Binding and structure in this post come from a structure prediction model; no assay has tested any of it. The target is the DUF4864 domain-containing protein from Rhodocytophaga, and the binder is an 87-residue minibinder.

Target sequence: MLIHLSIDQPMPSPDILPQQVVAIQLKALQDNDETNTGISITFNFAAPDNKAYTGPLDKFIQLVKNPVYAPLLNFKKCEVNKIHIEGDEAQQIVIITDQTGKKSAFLFSLSKQQNGPYQNCWMTDSVIRLAYEDKLVKA
Starting binder sequence: SFKILLFELIIFLIKFFKGNEKVKKYFQKIEEKIFKLDESGELSDKIAKKLLIKITMVGNKKMIEKGFDHDEFAKFILKLYEKKLEQ

Backbone model:
């Protein structure tokens, strides 16, 4: 069991683009279940400083289940804006439509790790809720 | 510049937490540290950008832990992000 669970979860890799890091987390959160595996996967992509501040995992789960972040769990659909990359930093706005049809907006901020075991991997520095405005979905 | 956005954020947080003296003083101490970095010439645009992200995350978590209404913060952060894009 222990080895199986560790091997099955997505982990940061230099081959994963920053928009793909966001997409992996969104899919995991959308498919989150009673075991909180989706939130665990999301935490795998949290950068070291983010993990240190929001962790350990049991506290991170409580944070994600707070009403501020809960729309990210089991959402109906998401829409992502074009990712904005500047050097080793990236930001992407994500629009969530929950199961009731209510829309929420989140800003994902990421950085490419410069050292440590995940050197050259994109990881999430923060996810911050934004006020939803219709202009955020424009193309 | 990220320095301007950083000072706007810390001023907002201090005002936002005016009803919780312990949290307000916490951010006032952060403001003092940022001001000293600026006075000494150590607050580069790169450092200001990193602090902006980190302090936003800290403010966000404090609001959730203390049960504050997140709507005002979410509006402020959208405006701050829009200003960043205009740079």

### Round 1: K49E

Problem: K49, on the binder's helix 3, forms salt bridges with the target's E86 and E89 and packs against E89. The replacement K49E reverses its charge. Is this variant worth synthesizing if the goal is tighter binding?

Solution: No, it probably binds far worse, so the starting design remains the current lead. The model no longer places residue 49 with any confidence. The likely reason is charge: an acid now faces two target acids where a base used to pair with them.

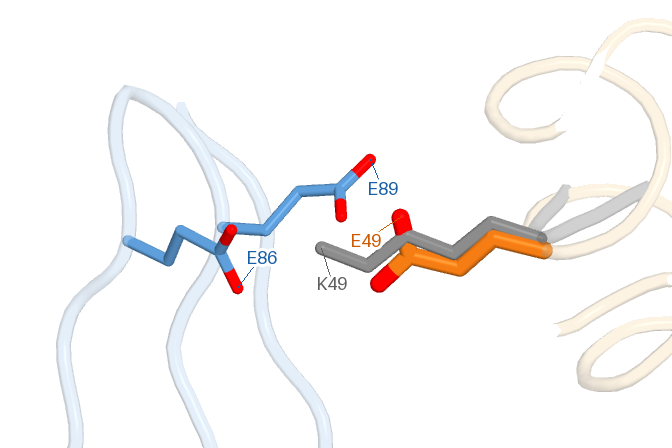
K49E on the binder, with the old side chain in gray, the new one in orange and the target's E86 and E89 in blue, laid onto the earlier design's pose. Each close-up shows one of several predicted models, with close polar atoms joined by dashes; some don't hold up in repeat predictions, and the text doesn't count them.

### Round 2: T56W/I77Y/Y81M/E82D

Problem: On helix 3, T56 packs on the target's I128. On helix 4, I77 covers I128 and L130, Y81 packs on Q91, I93 and L107, and E82 pairs with K135 while sitting near the like-charged E133. Does T56W/I77Y/Y81M/E82D leave binding unchanged?

Solution: No, predicted binding drops sharply, and the current lead stays. W56 and Y77 still reach I128, but Y77 loses L130. M81 keeps I93 and picks up L130, yet gives up Q91 and L107. D82 keeps the K135 salt bridge. Elsewhere, the binder's K49 stops packing on E89 and K84 loses its hydrogen bond to Q91. The eroded contacts around Q91 may contribute, but four replacements arrive together and none can be singled out.

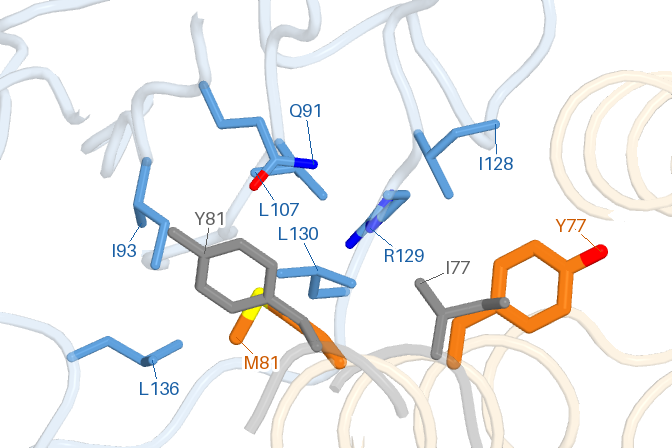
Y81M and I77Y on the binder, near the target's Q91, I93, L107, I128 and L130.

### Round 3: V58M/K61N/H70W/L78H

Problem: On helix 3, V58 packs on the target's Y53 and hydrogen-bonds to it through its own backbone, while K61 packs on Y53 and its side chain bonds to that residue's backbone. On helix 4, H70 packs on V68, and L78 covers L130, A131, E133 and L136. Evaluate how V58M/K61N/H70W/L78H affects this binder compared with the current lead.

Solution: It probably underperforms the lead by a wide margin, so nothing carries forward. M58 and N61 still pack on Y53, but both hydrogen bonds there disappear. W70 adds contact with R129. H78 bonds to the backbone of A131 but loses E133 and L136. Putting a more polar side chain in place of L78 may hurt, though the group leaves each replacement's share unknown.

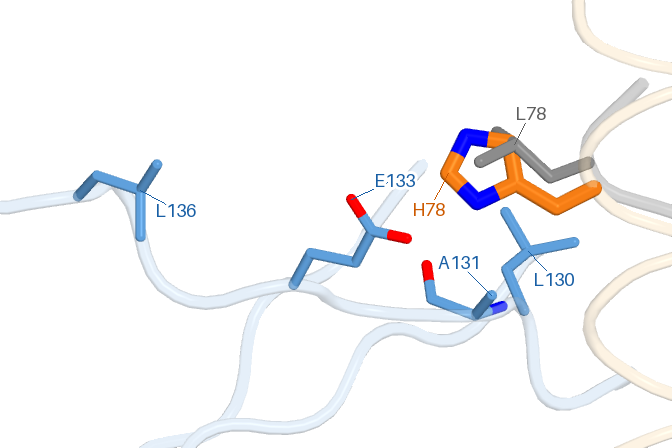
L78H on the binder, near the target's L130, A131, E133 and L136.

### Round 4: L78R

Problem: L78, on helix 4, packs on the target's L130, A131, E133 and L136. L78R swaps this greasy side chain for a long, charged one. Is it worth synthesizing for tighter binding?

Solution: Probably not; predicted binding looks about the same, and the current lead keeps L78. R78 forms a salt bridge with E133, bonds to the backbone of A131 and still packs on L136. It also sits near the like-charged K135, and the binder's E82 loses its salt bridge to that lysine. The new charge pairing may simply offset what is lost.

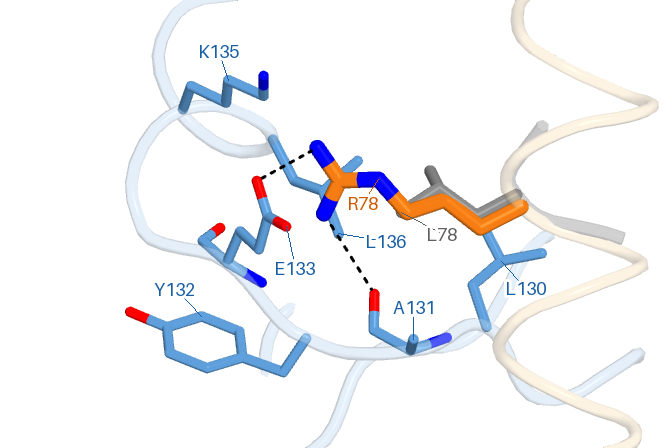
L78R on the binder, near the target's L130, A131, E133, K135 and L136.

### Round 5: E82V

Problem: E82, on helix 4, has a salt bridge with the target's K135 but lies close to E133, another acid. Does E82V, which removes the charge altogether, leave binding unchanged?

Solution: No, predicted binding goes down, and E82 stays in the lead. V82 makes no steady contact with the target. Losing the pairing with K135, with nothing in its place, is the probable cause.

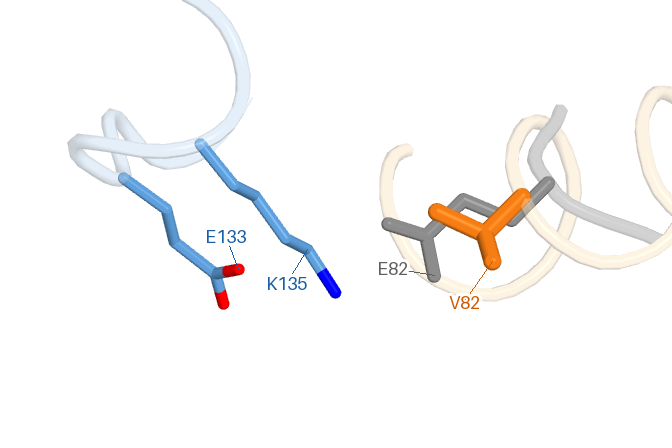
E82V on the binder, near the target's E133 and K135.

### Round 6: Y81M

Problem: Y81, on helix 4, packs on the target's Q91, I93 and L107. Evaluate how Y81M, now tried alone, affects this binder compared with the current lead.

Solution: It probably underperforms the lead, which keeps Y81. M81 holds on to I93 and L107 and gains L130, but loses Q91, while the binder's L78 no longer packs on L130. Methionine lacks tyrosine's broad aromatic ring, and that probably matters here.

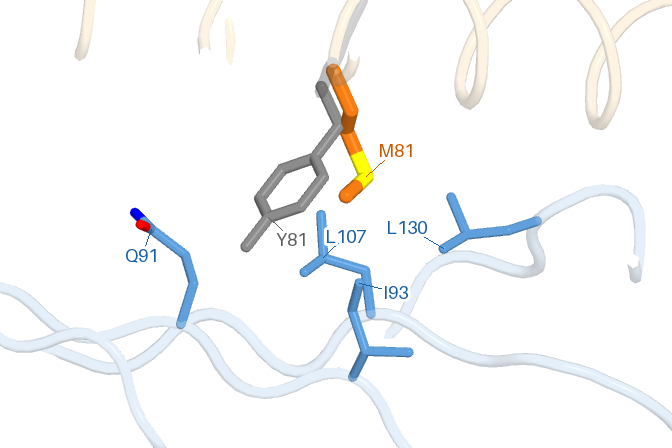
Y81M on the binder, near the target's Q91, I93, L107 and L130.

### Round 7: I64L/A74T/K75R/Y81N

Problem: On helix 3, I64 packs on the target's L63, N66, V68 and Y69. On helix 4, A74 packs on L130 and A131 and shares a backbone-to-backbone hydrogen bond with A131, K75 packs on A131, and Y81 covers Q91, I93 and L107. Is I64L/A74T/K75R/Y81N worth synthesizing?

Solution: No, it probably binds far worse, and the current lead is unchanged. The model finds no placement it trusts for any of the four new residues. Y81N trades a large aromatic for a small polar group, a plausible contributor, but the combination cannot show which replacement does the damage.

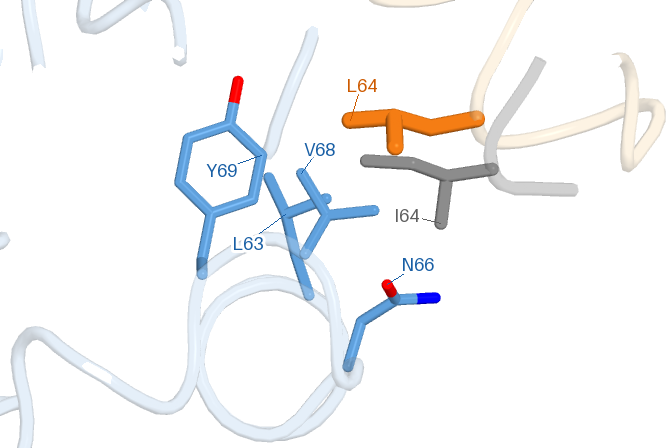
I64L on the binder, near the target's L63, N66, V68 and Y69.

### Round 8: T56A

Problem: T56, on helix 3, packs on the target's I128. Does trimming it with T56A leave binding unchanged?

Solution: Yes, predicted binding is about the same, and the lead keeps T56 for now. A56 only grazes I128, and on the binder L78 loses L130 and Y81 loses Q91. The small side chain at 56 seems to contribute little by itself.

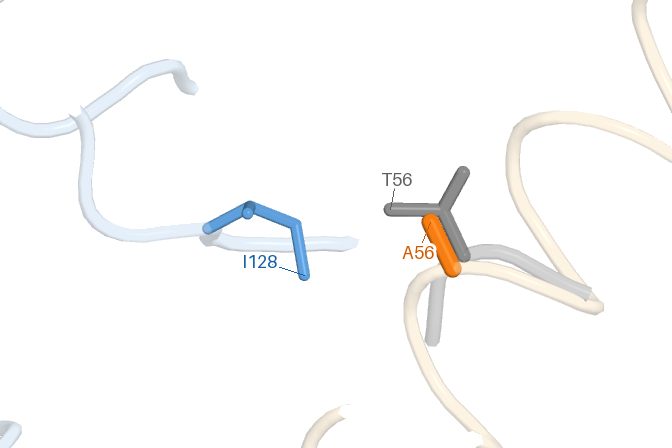
T56A on the binder, near the target's I128.

### Round 9: E82R

Problem: E82 returns, with its salt bridge to the target's K135 and its uneasy closeness to E133. Evaluate how E82R, a full charge reversal, affects this binder compared with the current lead.

Solution: It probably outperforms the lead, so E82R carries forward. R82 forms a salt bridge with E133, although the binder's L78 stops packing on L136. The likely gain is that a neighbor of like charge becomes a partner of opposite charge.

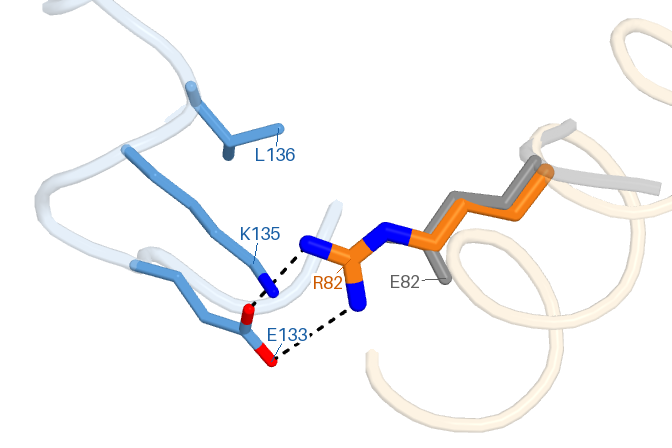
E82R on the binder, near the target's E133, K135 and L136.

### Round 10: A74G

Problem: A74, on helix 4, packs on the target's L130 and A131 and shares a backbone hydrogen bond with A131. Is A74G, which strips away the side chain, worth synthesizing for tighter binding?

Solution: Yes, likely worth it: binding is predicted to improve, and A74G joins E82R in the lead. G74 makes only slight contact with R129, L130 and A131, and the hydrogen bond is no longer seen. The binder's L78 regains L136 but loses A131. These contacts don't explain the gain.

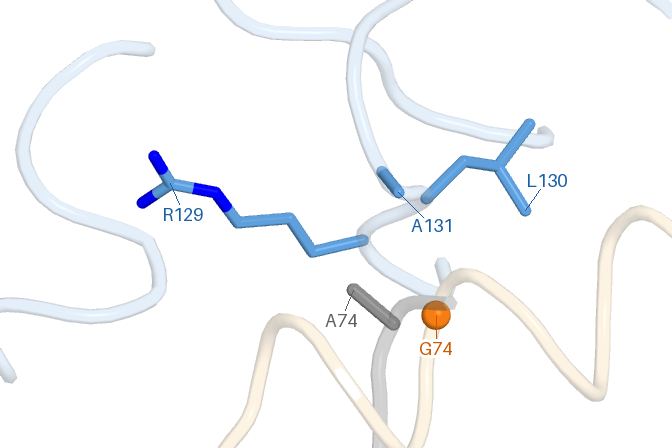
A74G on the binder, near the target's R129, L130 and A131.

### Round 11: K61Y

Problem: K61, on helix 3, packs on the target's Y53 and its side chain hydrogen-bonds to that residue's backbone. Does K61Y leave binding unchanged?

Solution: Yes, predicted binding is about the same, and the lead keeps K61. Y61 spreads over Y53, T54, L63 and Y69. Elsewhere on the binder, I53 gains D125, K62 gains a hydrogen bond to Y53, and T56 loses I128. The wider aromatic contact may be balanced by the lost hydrogen bond.

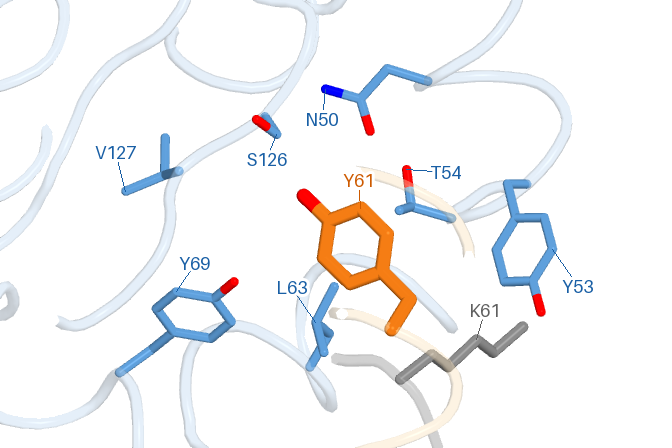
K61Y on the binder, near the target's Y53, T54, L63 and Y69.

### Round 12: D45R/K49L/T56A/K61Y

Problem: All four positions lie on helix 3. D45 has no steady contact with the target, K49 packs on and pairs with E89, T56 packs on I128, and K61 holds Y53. Evaluate how D45R/K49L/T56A/K61Y affects this binder compared with the current lead.

Solution: It probably outperforms the lead, and all four replacements carry forward. R45 forms a salt bridge with E86, L49 packs on E86 and E89, A56 grazes I128, and Y61 packs on Y53, T54 and L63. On the binder, F2 now meets E86, I53 meets E89 and K54 pairs with D49, while I64 loses V68. T56A and K61Y each look neutral alone, so the gain may come from D45R, K49L or the combination; the new charge pairing at E86 is one plausible source.

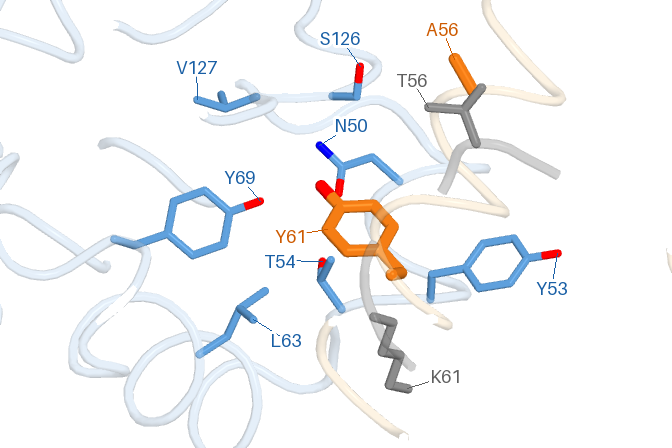
K61Y and T56A on the binder, near the target's Y53, T54 and L63.

### Round 13: L49E

Problem: L49 packs on the target's E86 and E89. Is L49E, which brings an acid back to this spot, worth synthesizing for tighter binding?

Solution: Probably not; predicted binding looks about the same, and L49 stays. E49 still packs on E89 but sits near the like-charged E86. This is far milder than K49E in the starting design, perhaps because no salt bridge at 49 is being given up this time.

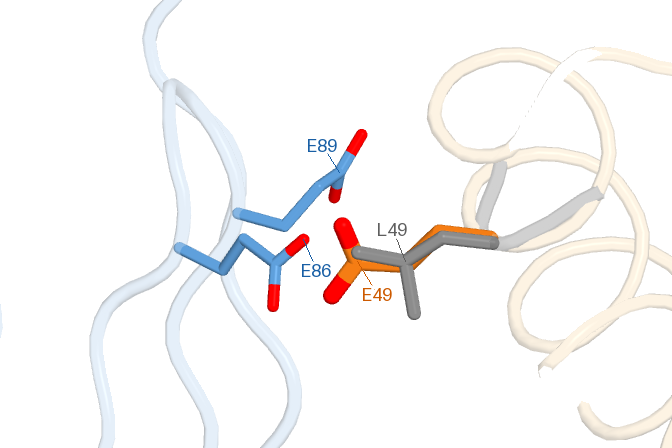
L49E on the binder, near the target's E86 and E89.

### Round 14: I53V

Problem: I53, on helix 3, packs on the target's E89. Does I53V leave binding unchanged?

Solution: Yes, predicted binding is about the same, and the lead keeps I53. V53 makes only light contact with E89, Q91, S109 and D125. The two side chains are both greasy and close in size, which probably explains the small effect.

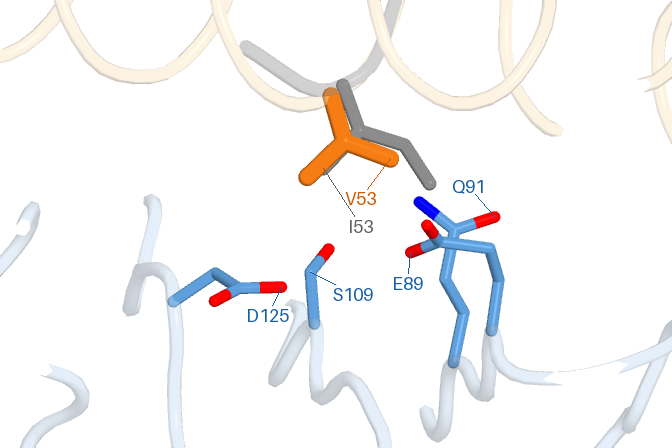
I53V on the binder, near the target's E89, Q91, S109 and D125.

### Round 15: K50R/V58Q/H70E/K75P

Problem: On helix 3, K50 grazes the target's E89 and V58 packs on Y53. On helix 4, H70 packs on V68 and R129, and K75 packs on A131. Evaluate how K50R/V58Q/H70E/K75P affects this binder compared with the current lead.

Solution: It probably underperforms the lead by a wide margin, so none of it is kept. Yet R50 gains a salt bridge with E89, Q58 adds a backbone hydrogen bond to Y53, and E70 and P75 keep their predecessors' contacts. Elsewhere, F2 and L49 lose E86 and I53 loses E89. Those losses look too modest to explain the drop. Proline fits poorly inside a helix, so K75P is a suspect, but nothing isolates it.

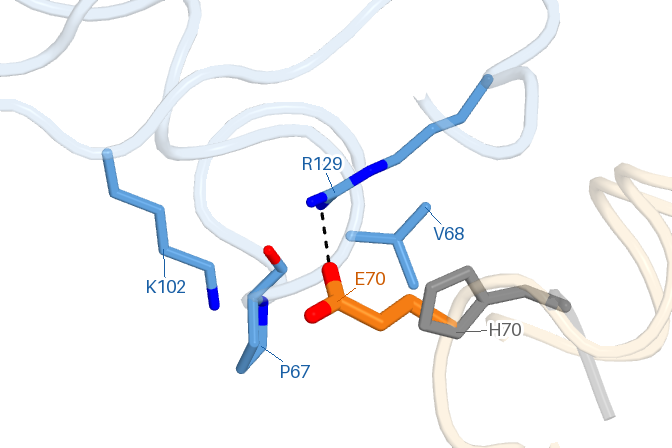
H70E on the binder, near the target's V68 and R129.

### Round 16: R82A

Problem: R82 pairs with the target's E133. Is R82A, which removes that salt bridge, worth synthesizing for tighter binding?

Solution: Probably not; predicted binding looks about the same, and R82 stays. A82 has no steady contact with the target. The salt bridge seems to add little in this version of the binder, and the contacts don't show why losing E82's was costlier earlier.

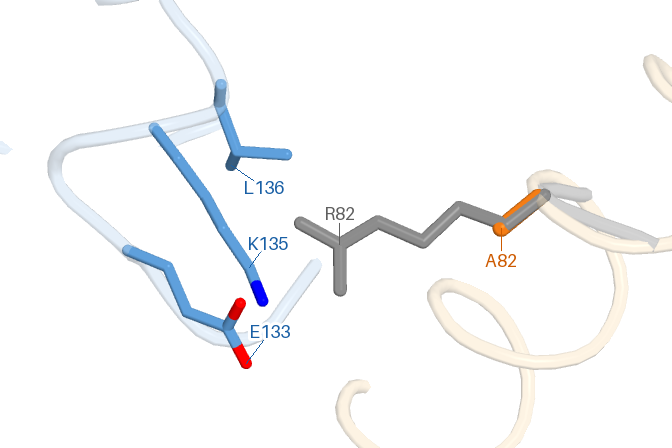
R82A on the binder, near the target's E133, K135 and L136.

### The overall best

The best design is the lead from round 12, carrying D45R/K49L/T56A/K61Y/A74G/E82R. It is predicted to bind far better than the starting design.

Final binder sequence: SFKILLFELIIFLIKFFKGNEKVKKYFQKIEEKIFKLDESGELSRKIALKLLIKIAMVGNYKMIEKGFDHDEFGKFILKLYRKKLEQ

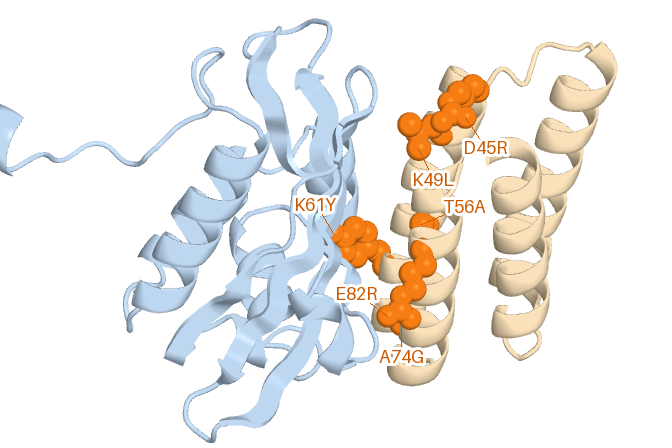
The whole final complex, with the target in pale blue, the binder in pale orange and the side chains that differ from the start shown as orange spheres.

### What this target wants from a binder

The predictions favor two binder helices with different jobs. Helix 3 faces the target's acids E86 and E89 at one end and Y53 at the other. Near the acids, a base at 45 and a base or greasy residue at 49 look suitable. An acid at 49 is best avoided: it is predicted to be very costly in the starting design and brings no gain later. Near Y53, either lysine or tyrosine serves at 61. Position 56 tolerates threonine or alanine, and 53 accepts isoleucine or valine.

On helix 4, Y81 is the clearest anchor. It covers Q91, I93 and L107, and methionine alone weakens predicted binding, so a large aromatic is the safer choice. Position 78 accepts leucine or arginine. Glycine is favored over alanine at 74, for reasons the contacts leave open. At 82, arginine improves on glutamate and valine does worse, but alanine matches arginine in the final design, so the salt bridge there looks optional.

V58, I64, H70, K75 and I77 change only within groups that are predicted to do far worse. That doesn't prove any of them essential, but it favors leaving them alone until each is tested singly.